Researcher: The target is a bacterial FAD synthase middle domain-containing protein: MYIFPGVPEIFRQKFDAIKERFREQPYHLRSVFVRIGEGTLADFLNDLLKNYPLLLLGSYPEFSNPDYKVKVTLESKDGGYLERALTELVARLPRDAVVRIE

The starting nanobody, numbered sequentially along its chain, is: QVQLVESGGGLVQAGGSLRLSCTASGYTSNIRVMAWYRQAPGKERELVAAIILGRYTMYADSVKGRFTISRDNTKNTVSLQMDSLKPEDTAVYYCNALVRTSGRTGIAEFWGQGTQVTVSS

Predicted starting complex, target first:
Amino acid sequence: MYIFPGVPEIFRQKFDAIKERFREQPYHLRSVFVRIGEGTLADFLNDLLKNYPLLLLGSYPEFSNPDYKVKVTLESKDGGYLERALTELVARLPRDAVVRIE
Amino acid sequence: QVQLVESGGGLVQAGGSLRLSCTASGYTSNIRVMAWYRQAPGKERELVAAIILGRYTMYADSVKGRFTISRDNTKNTVSLQMDSLKPEDTAVYYCNALVRTSGRTGIAEFWGQGTQVTVSS
């Protein structure tokens, strides 16, 4: 039985970053609910992370809610950084993609 | 091209109020975000408030509850009502717009010339 390295590492890195943030520090959170699927959304999120590399992003598909397809979470210890990232993400998304922002 | 013109700055006593206005002109149909930033001497420019997609508002923590961003009857004019002003609100206030361009993820950013707000003790 052979175990191929590489694939789980992406999930481990994301999980470790989230775990560290929850353990020690208060931080800011915004959610963006979108009606486009994760495949379409991925390019926008990847481009956002190039400009905001310290931002924590989460993507949570919803299969049973007719109003939206994905909940995107943006988290940072720096509220101004988070707010700038949020405005940039929403400005780049297709006009009708955003259902609501929390 | 989008042009942004601010008005309403000035000198006010602490505890007072001012109303800033920003009018966008030119190719305004793809404006996605209109925002107010401010810059105090020796500090970085910071986001104060934004209207996103013409309807969602957000505020910096330092102004929440005191400032209100709103869109007037024309969709190209955005106002910032500033109440309970403090000396630390003293800054040049800039109108900002993010405009979707052609291409998949393209954004253009435009700035006004700024308007001075001075809050005296």

Modeller: All structures and binding outcomes here are computed predictions, not measurements.

Researcher: What does R100K/A108D do? In the binder's CDR3, Arg100 packs against target Arg92 and hydrogen-bonds to its backbone, while Ala108 has no steady contact.

Modeller: The design is predicted to bind far more tightly and becomes the current lead. Lys100 keeps only the packing, and Asp108 has no steady partner, so the contacts don't explain the gain.

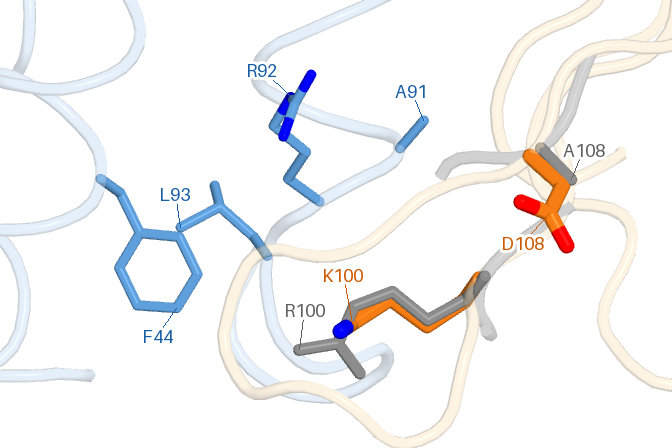
R100K/A108D near target Phe44 and Arg92, with old side chains gray, new ones orange and target residues blue. Here and below, any dashes link polar atoms that lie close in one sampled model; the text follows the consensus of the predictions, so the two can differ.

Researcher: And Y56W/I107V? CDR2's Tyr56 hydrogen-bonds to target Val99's backbone and touches Arg100 and Ile101. CDR3's Ile107 touches target Glu88, Ala91 and Arg92.

Modeller: It ranks higher and takes the lead. Trp56 loses the hydrogen bond but covers target Val98 through Ile101, while Val107 retains only Arg92. The broader ring may suit that strand, though either substitution could be responsible.

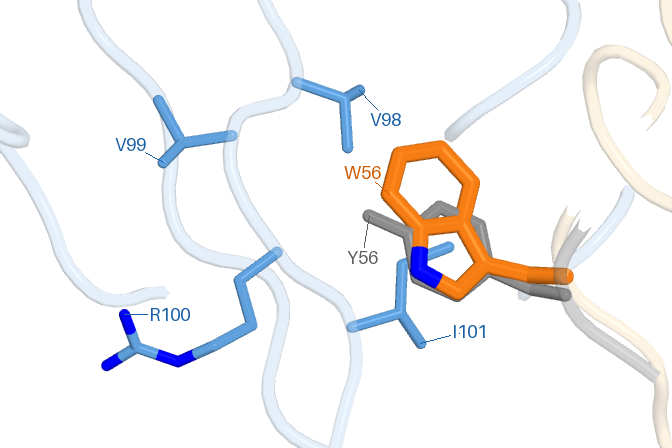
Y56W beside target Val98 through Ile101.

Researcher: What about R32D/V33Y in CDR1? Arg32 hydrogen-bonds to the backbone of target Ala91 and Leu93, close to Arg95. Val33 rests on target Thr87.

Modeller: This is a far poorer predicted binder, with no reliable placement. Aspartate cannot donate those hydrogen bonds, and tyrosine may crowd the helix.

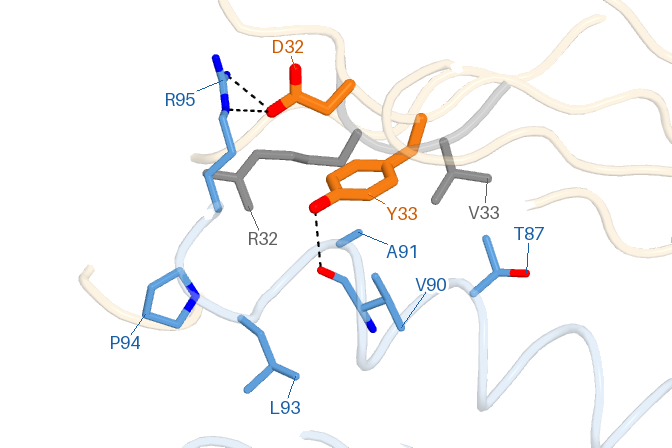
R32D/V33Y near target Thr87, Ala91, Leu93 and Arg95.

Researcher: How does I52V/V107P fare? CDR2's Ile52 touches target Val90 and Ile101, and Val107 touches target Arg92.

Modeller: It ranks lower. Val52 keeps both contacts and Pro107 adds target Glu88 and Ala91, but binder Arg32 loses its bond to Ala91. Proline may distort the loop.

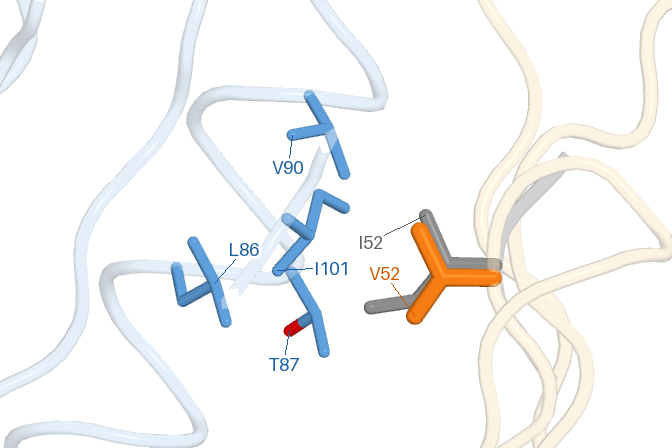
I52V beside target Val90 and Ile101.

Researcher: Consider V33L/R104Y. Val33 sits on target Thr87, and CDR3's Arg104 only grazes target Thr40, Asp43, Phe44 and Arg92.

Modeller: Predicted binding is much weaker, and the binding mode is uncertain. Leucine may be too bulky, or the charge near target Asp43 may be missed.

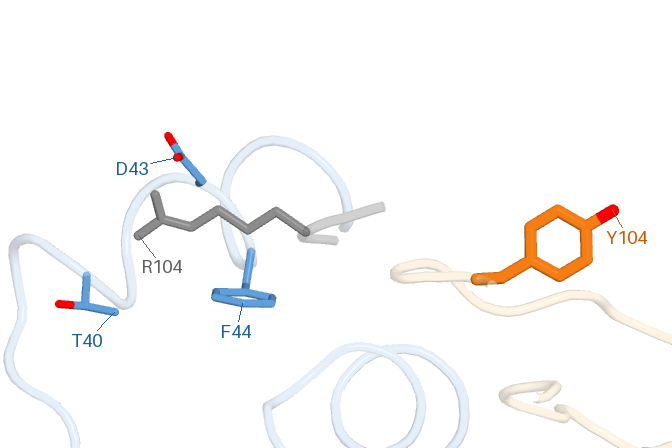
R104Y, overlaid on the earlier pose, near target Thr40, Asp43 and Phe44.

Researcher: And M58Q/K100I? CDR2's Met58 lies against target Glu83, Leu86 and Thr87, and Lys100 against target Arg92.

Modeller: It ranks far lower, without a dependable pose. Polar glutamine may suit target Leu86 poorly, and branched isoleucine lacks lysine's reach.

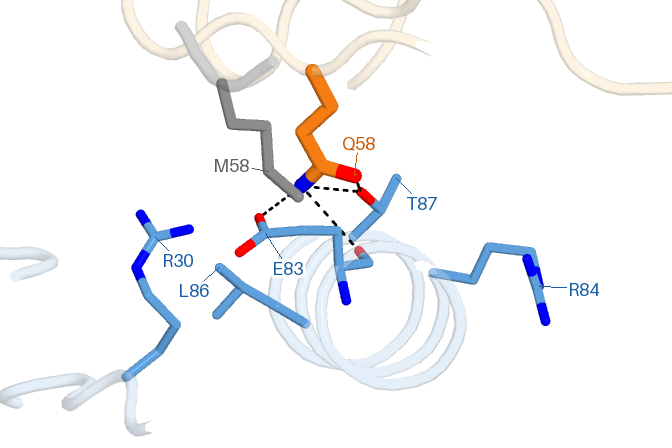
M58Q near target Glu83, Leu86 and Thr87.

Researcher: What happens with V33S/G103R? Val33 contacts target Thr87, while CDR3's Gly103 has no steady partner.

Modeller: This better predicted binder becomes the current lead. Ser33 just brushes target Thr87 and Ala91, and Arg103 forms a salt bridge with target Asp47, despite nearby Arg92. Charge pairing or reduced crowding could explain it.

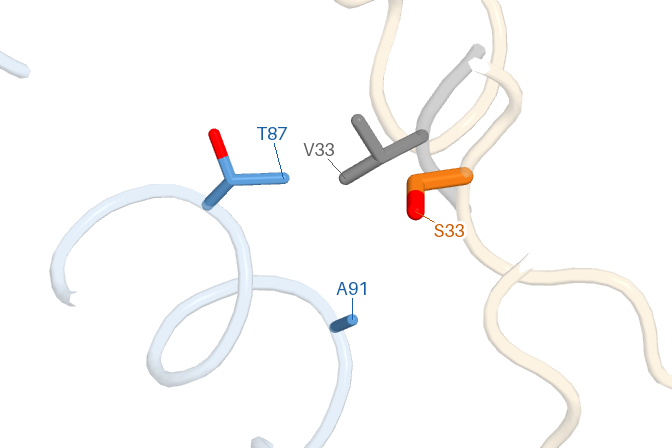
V33S beside target Thr87 and Ala91.

Researcher: What of K100R/R104F? Lys100 leans on target Arg92. Arg104 now forms a salt bridge with target Asp43 and packs against Phe44.

Modeller: The design is predicted to bind far more weakly. Arg100 regains its hydrogen bond to target Arg92's backbone, while Phe104 keeps only Phe44. The lost bridge is a plausible cause, but this also undoes R100K.

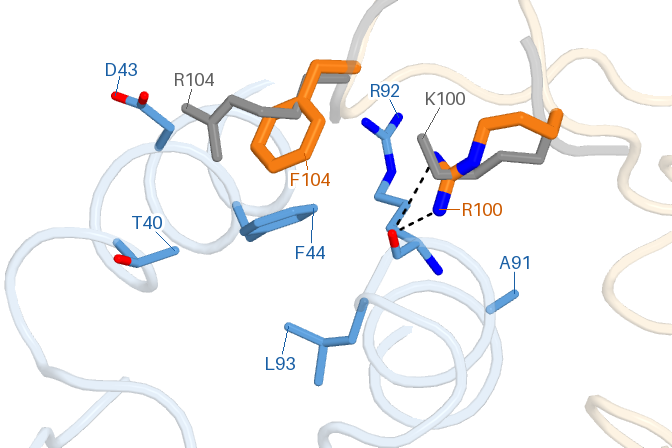
K100R/R104F near target Asp43, Phe44 and Arg92.

Researcher: Take L53P/K100L/R104L. CDR2's Leu53 touches target Arg95, Lys100 touches Arg92, and Arg104 engages Asp43 and Phe44.

Modeller: It ranks much lower, and its position is unresolved. Leucine cannot pair with target Asp43, and proline may reshape CDR2.

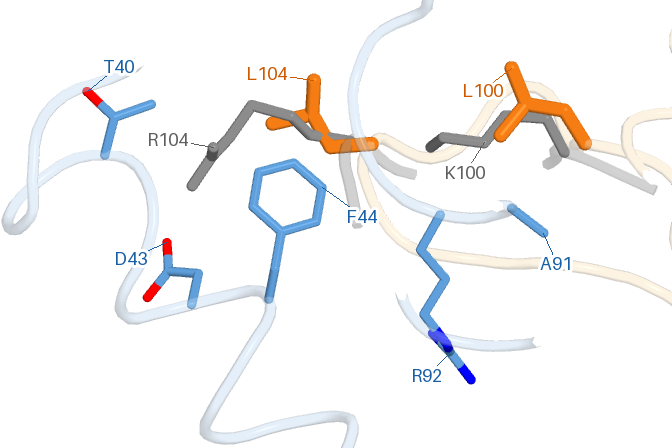
K100L/R104L near target Asp43, Phe44 and Arg92.

Researcher: And R32K/R55H/R103V? Arg32 bonds to the backbone of target Ala91 and Leu93, CDR2's Arg55 skims target Val99, and Arg103 pairs with target Asp47.

Modeller: It is a far poorer predicted binder, with no trustworthy pose. Lysine may not span arginine's backbone partners, and valine cannot form a salt bridge.

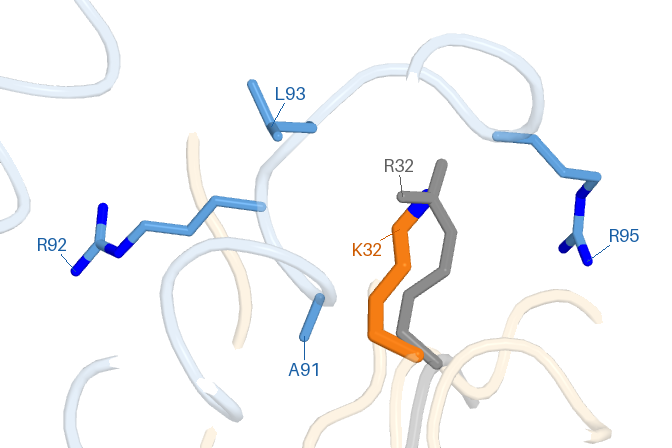
R32K, overlaid on the earlier pose, near target Ala91, Leu93 and Arg95.

Researcher: How about S33L/R55L/T105N? Ser33 and Arg55 make only glancing contacts. CDR3's Thr105 touches target Asp43 and Phe44 and hydrogen-bonds to Asp47 and, through its backbone, Arg92.

Modeller: It ranks far lower and docks differently. Leu33 meets target Phe15 and Lys19, Leu55 meets target Leu57 through Ser59, and Asn105 has no steady contact. The substitutions may disrupt the original fit or favor another patch.

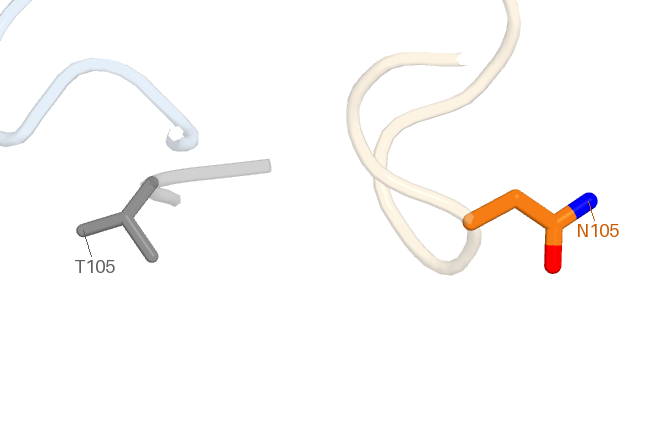
T105N, with the old binder overlaid on the new pose and no target residue close enough to draw.

Researcher: What does I52V/L53D/G106S do? Ile52 touches target Thr87 and Val90, Leu53 touches target Arg95, and CDR3's Gly106 grazes target Arg92.

Modeller: It is predicted to bind more tightly and becomes the current lead. Asp53 forms a salt bridge with target Arg95, Val52 adds Ala91, and Ser106 stays peripheral. Binder Arg32 gains a bond to target Val90's backbone, though Arg103 loses its bridge. Replacing a nonpolar group with an acid beside Arg95 plausibly helps.

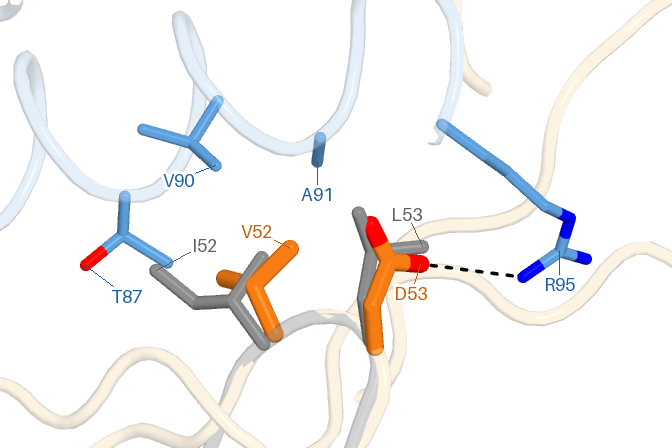
I52V/L53D beside target Thr87, Val90, Ala91 and Arg95.

Researcher: And S29D/S33D/A50L? CDR1's Ser29 brushes target Arg95, Ser33 brushes Thr87 and Ala91, and CDR2's Ala50 rests on Thr87.

Modeller: It ranks much lower, with no credible placement. Bulk or buried charge against target Thr87 may be the problem.

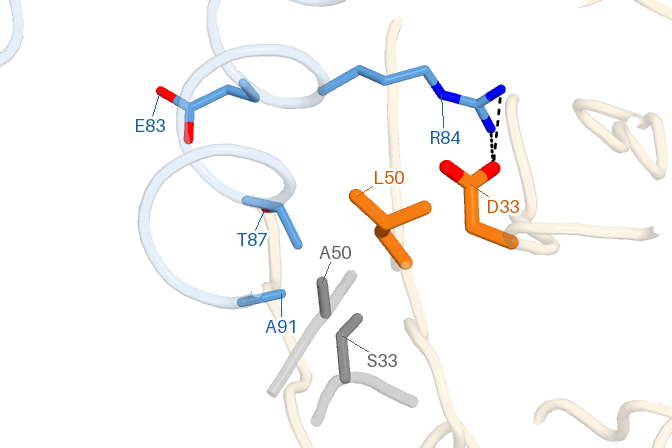
S33D/A50L near target Thr87 and Ala91.

Researcher: Consider R32W/D53W/T105F. Arg32 bonds to the backbone of target Val90, Ala91 and Leu93, Asp53 pairs with Arg95, and Thr105 bonds to Asp47 and Arg92.

Modeller: Predicted binding is far weaker. The rings find packing around target Ala91 through Arg95, and Trp53 bonds to Val90's backbone. But Arg32's bonds, the Asp47 bond and the bridges to target Arg95 and Asp43 disappear. Packing apparently cannot replace them.

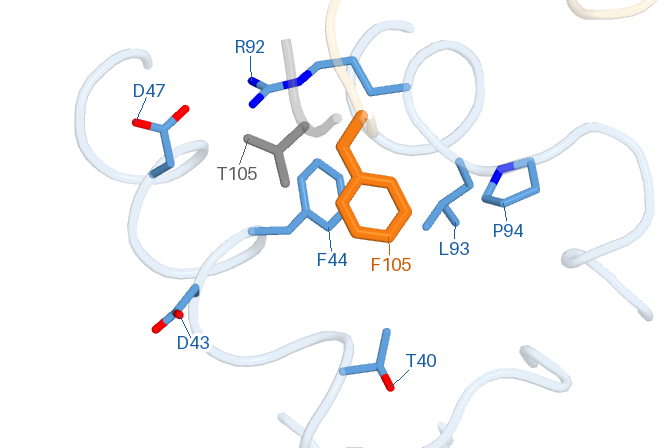
T105F near target Phe44, Asp47 and Arg92.

Researcher: What about Y59G/R103K? CDR2's Tyr59 grazes target Glu83, and Arg103 now lacks a steady partner.

Modeller: It ranks about the same, so the current lead stays. Gly59's backbone hydrogen-bonds to target Glu83 and Lys103 pairs with target Asp47, so new contacts need not bring a net gain.

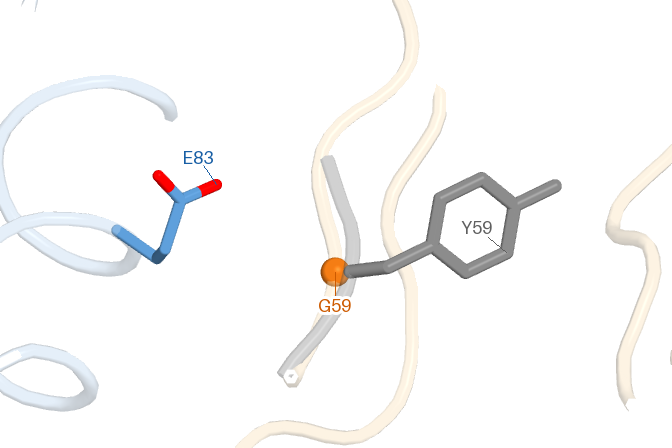
Y59G beside target Glu83.

Researcher: And R32Q/S33E? Arg32 holds the backbone of target Val90, Ala91 and Leu93, and Ser33 skims Thr87 and Ala91.

Modeller: This is a much poorer predicted binder, with an uncertain pose. Glutamine offers fewer hydrogen-bond donors, and glutamate may fit badly against the helix.

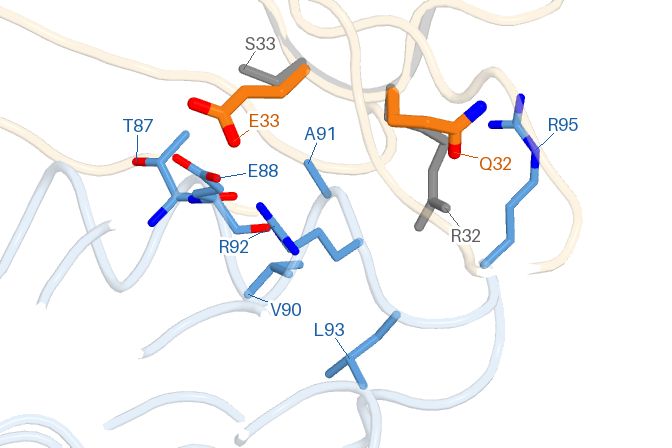
R32Q/S33E, overlaid on the earlier pose, near target Thr87, Ala91 and Leu93.

Researcher: How does R32K/S33V compare, replacing the same backbone bonds and light helix contact?

Modeller: It ranks far lower. Lys32 bonds only to target Leu93, Val33 packs against Ala91, and binder Asp53 loses its bridge. Since earlier leads carried Val33, the likelier cause is losing arginine's branched array of donors.

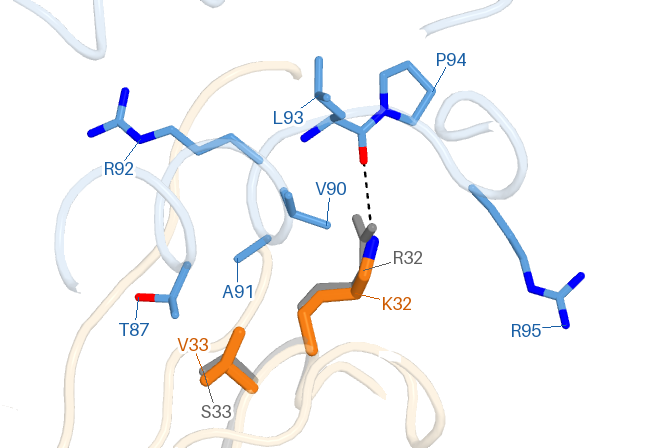
R32K/S33V near target Val90, Ala91, Leu93 and Arg95.

Researcher: What of V52M/Y59R/K100E? Val52 touches target Thr87, Val90 and Ala91, Tyr59 grazes Glu83, and Lys100 now bonds to Arg92's backbone.

Modeller: It is predicted to bind more weakly. Met52 loses target Ala91, Arg59 has no steady contact, and Glu100 trades the backbone bond for a bridge to target Arg95. Binder Ala50 and Trp56 also lose helix contacts, suggesting a looser fit.

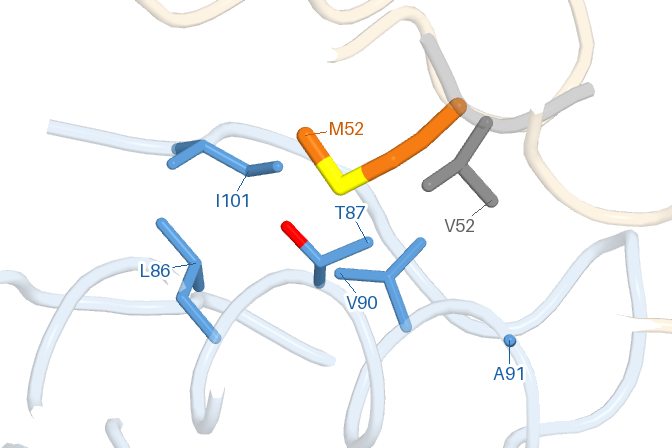
V52M near target Thr87, Val90 and Ala91.

Researcher: And D53A/T105N? Asp53 pairs with target Arg95, while Thr105 touches target Asp43 and Phe44 and bonds to Asp47 and Arg92.

Modeller: It ranks far lower. Asn105 keeps everything except target Asp43, while Ala53 merely brushes target Val90. The missing salt bridge probably contributes, though asparagine may also fit less well.

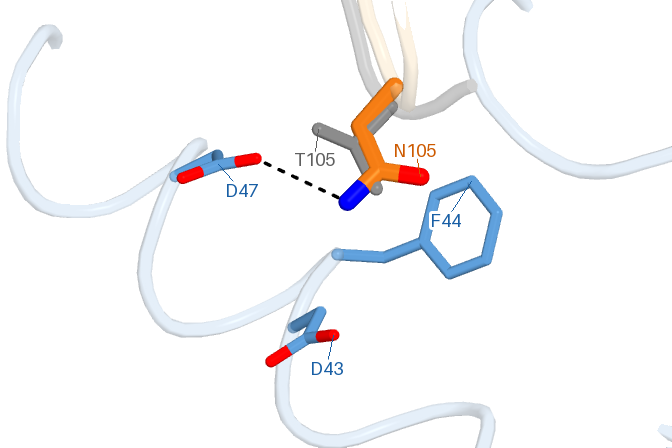
T105N beside target Asp43, Phe44 and Asp47.

Researcher: Which design is best overall?

Modeller: The one combining R100K/A108D, Y56W/I107V, V33S/G103R and I52V/L53D/G106S. It is predicted to bind far more tightly than the start, with a confidently modelled interface: QVQLVESGGGLVQAGGSLRLSCTASGYTSNIRSMAWYRQAPGKERELVAAIVDGRWTMYADSVKGRFTISRDNTKNTVSLQMDSLKPEDTAVYYCNALVKTSRRTSVDEFWGQGTQVTVSS

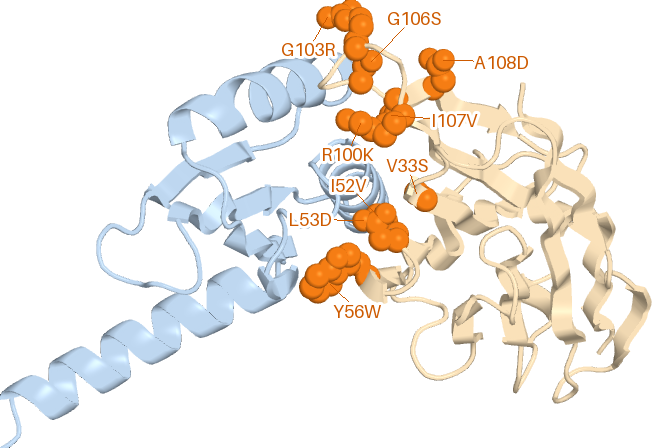
The final complex, with the target pale blue, the binder pale orange and changed side chains as orange spheres.

Researcher: What does this target want from a binder?

Modeller: Substitutions always came in groups, so individual preferences are inferences. The predictions favor binder Arg32 bonding to the backbone of target Val90, Ala91 and Leu93, with an acid at binder position 53 facing target Arg95. Compact Ser33, Ala50 and Val52, along with Met58, suit the target helix around Thr87, and broad Trp56 covers target Val98 through Ile101. In CDR3, they favor Lys100 and Val107 by target Arg92, Arg104 pairing with target Asp43, and Thr105 bonding to target Asp47.

They disfavor replacing binder Arg32, even with lysine, adding bulk or acid at position 33, removing the charge at 104, and trading these polar contacts for aromatic packing.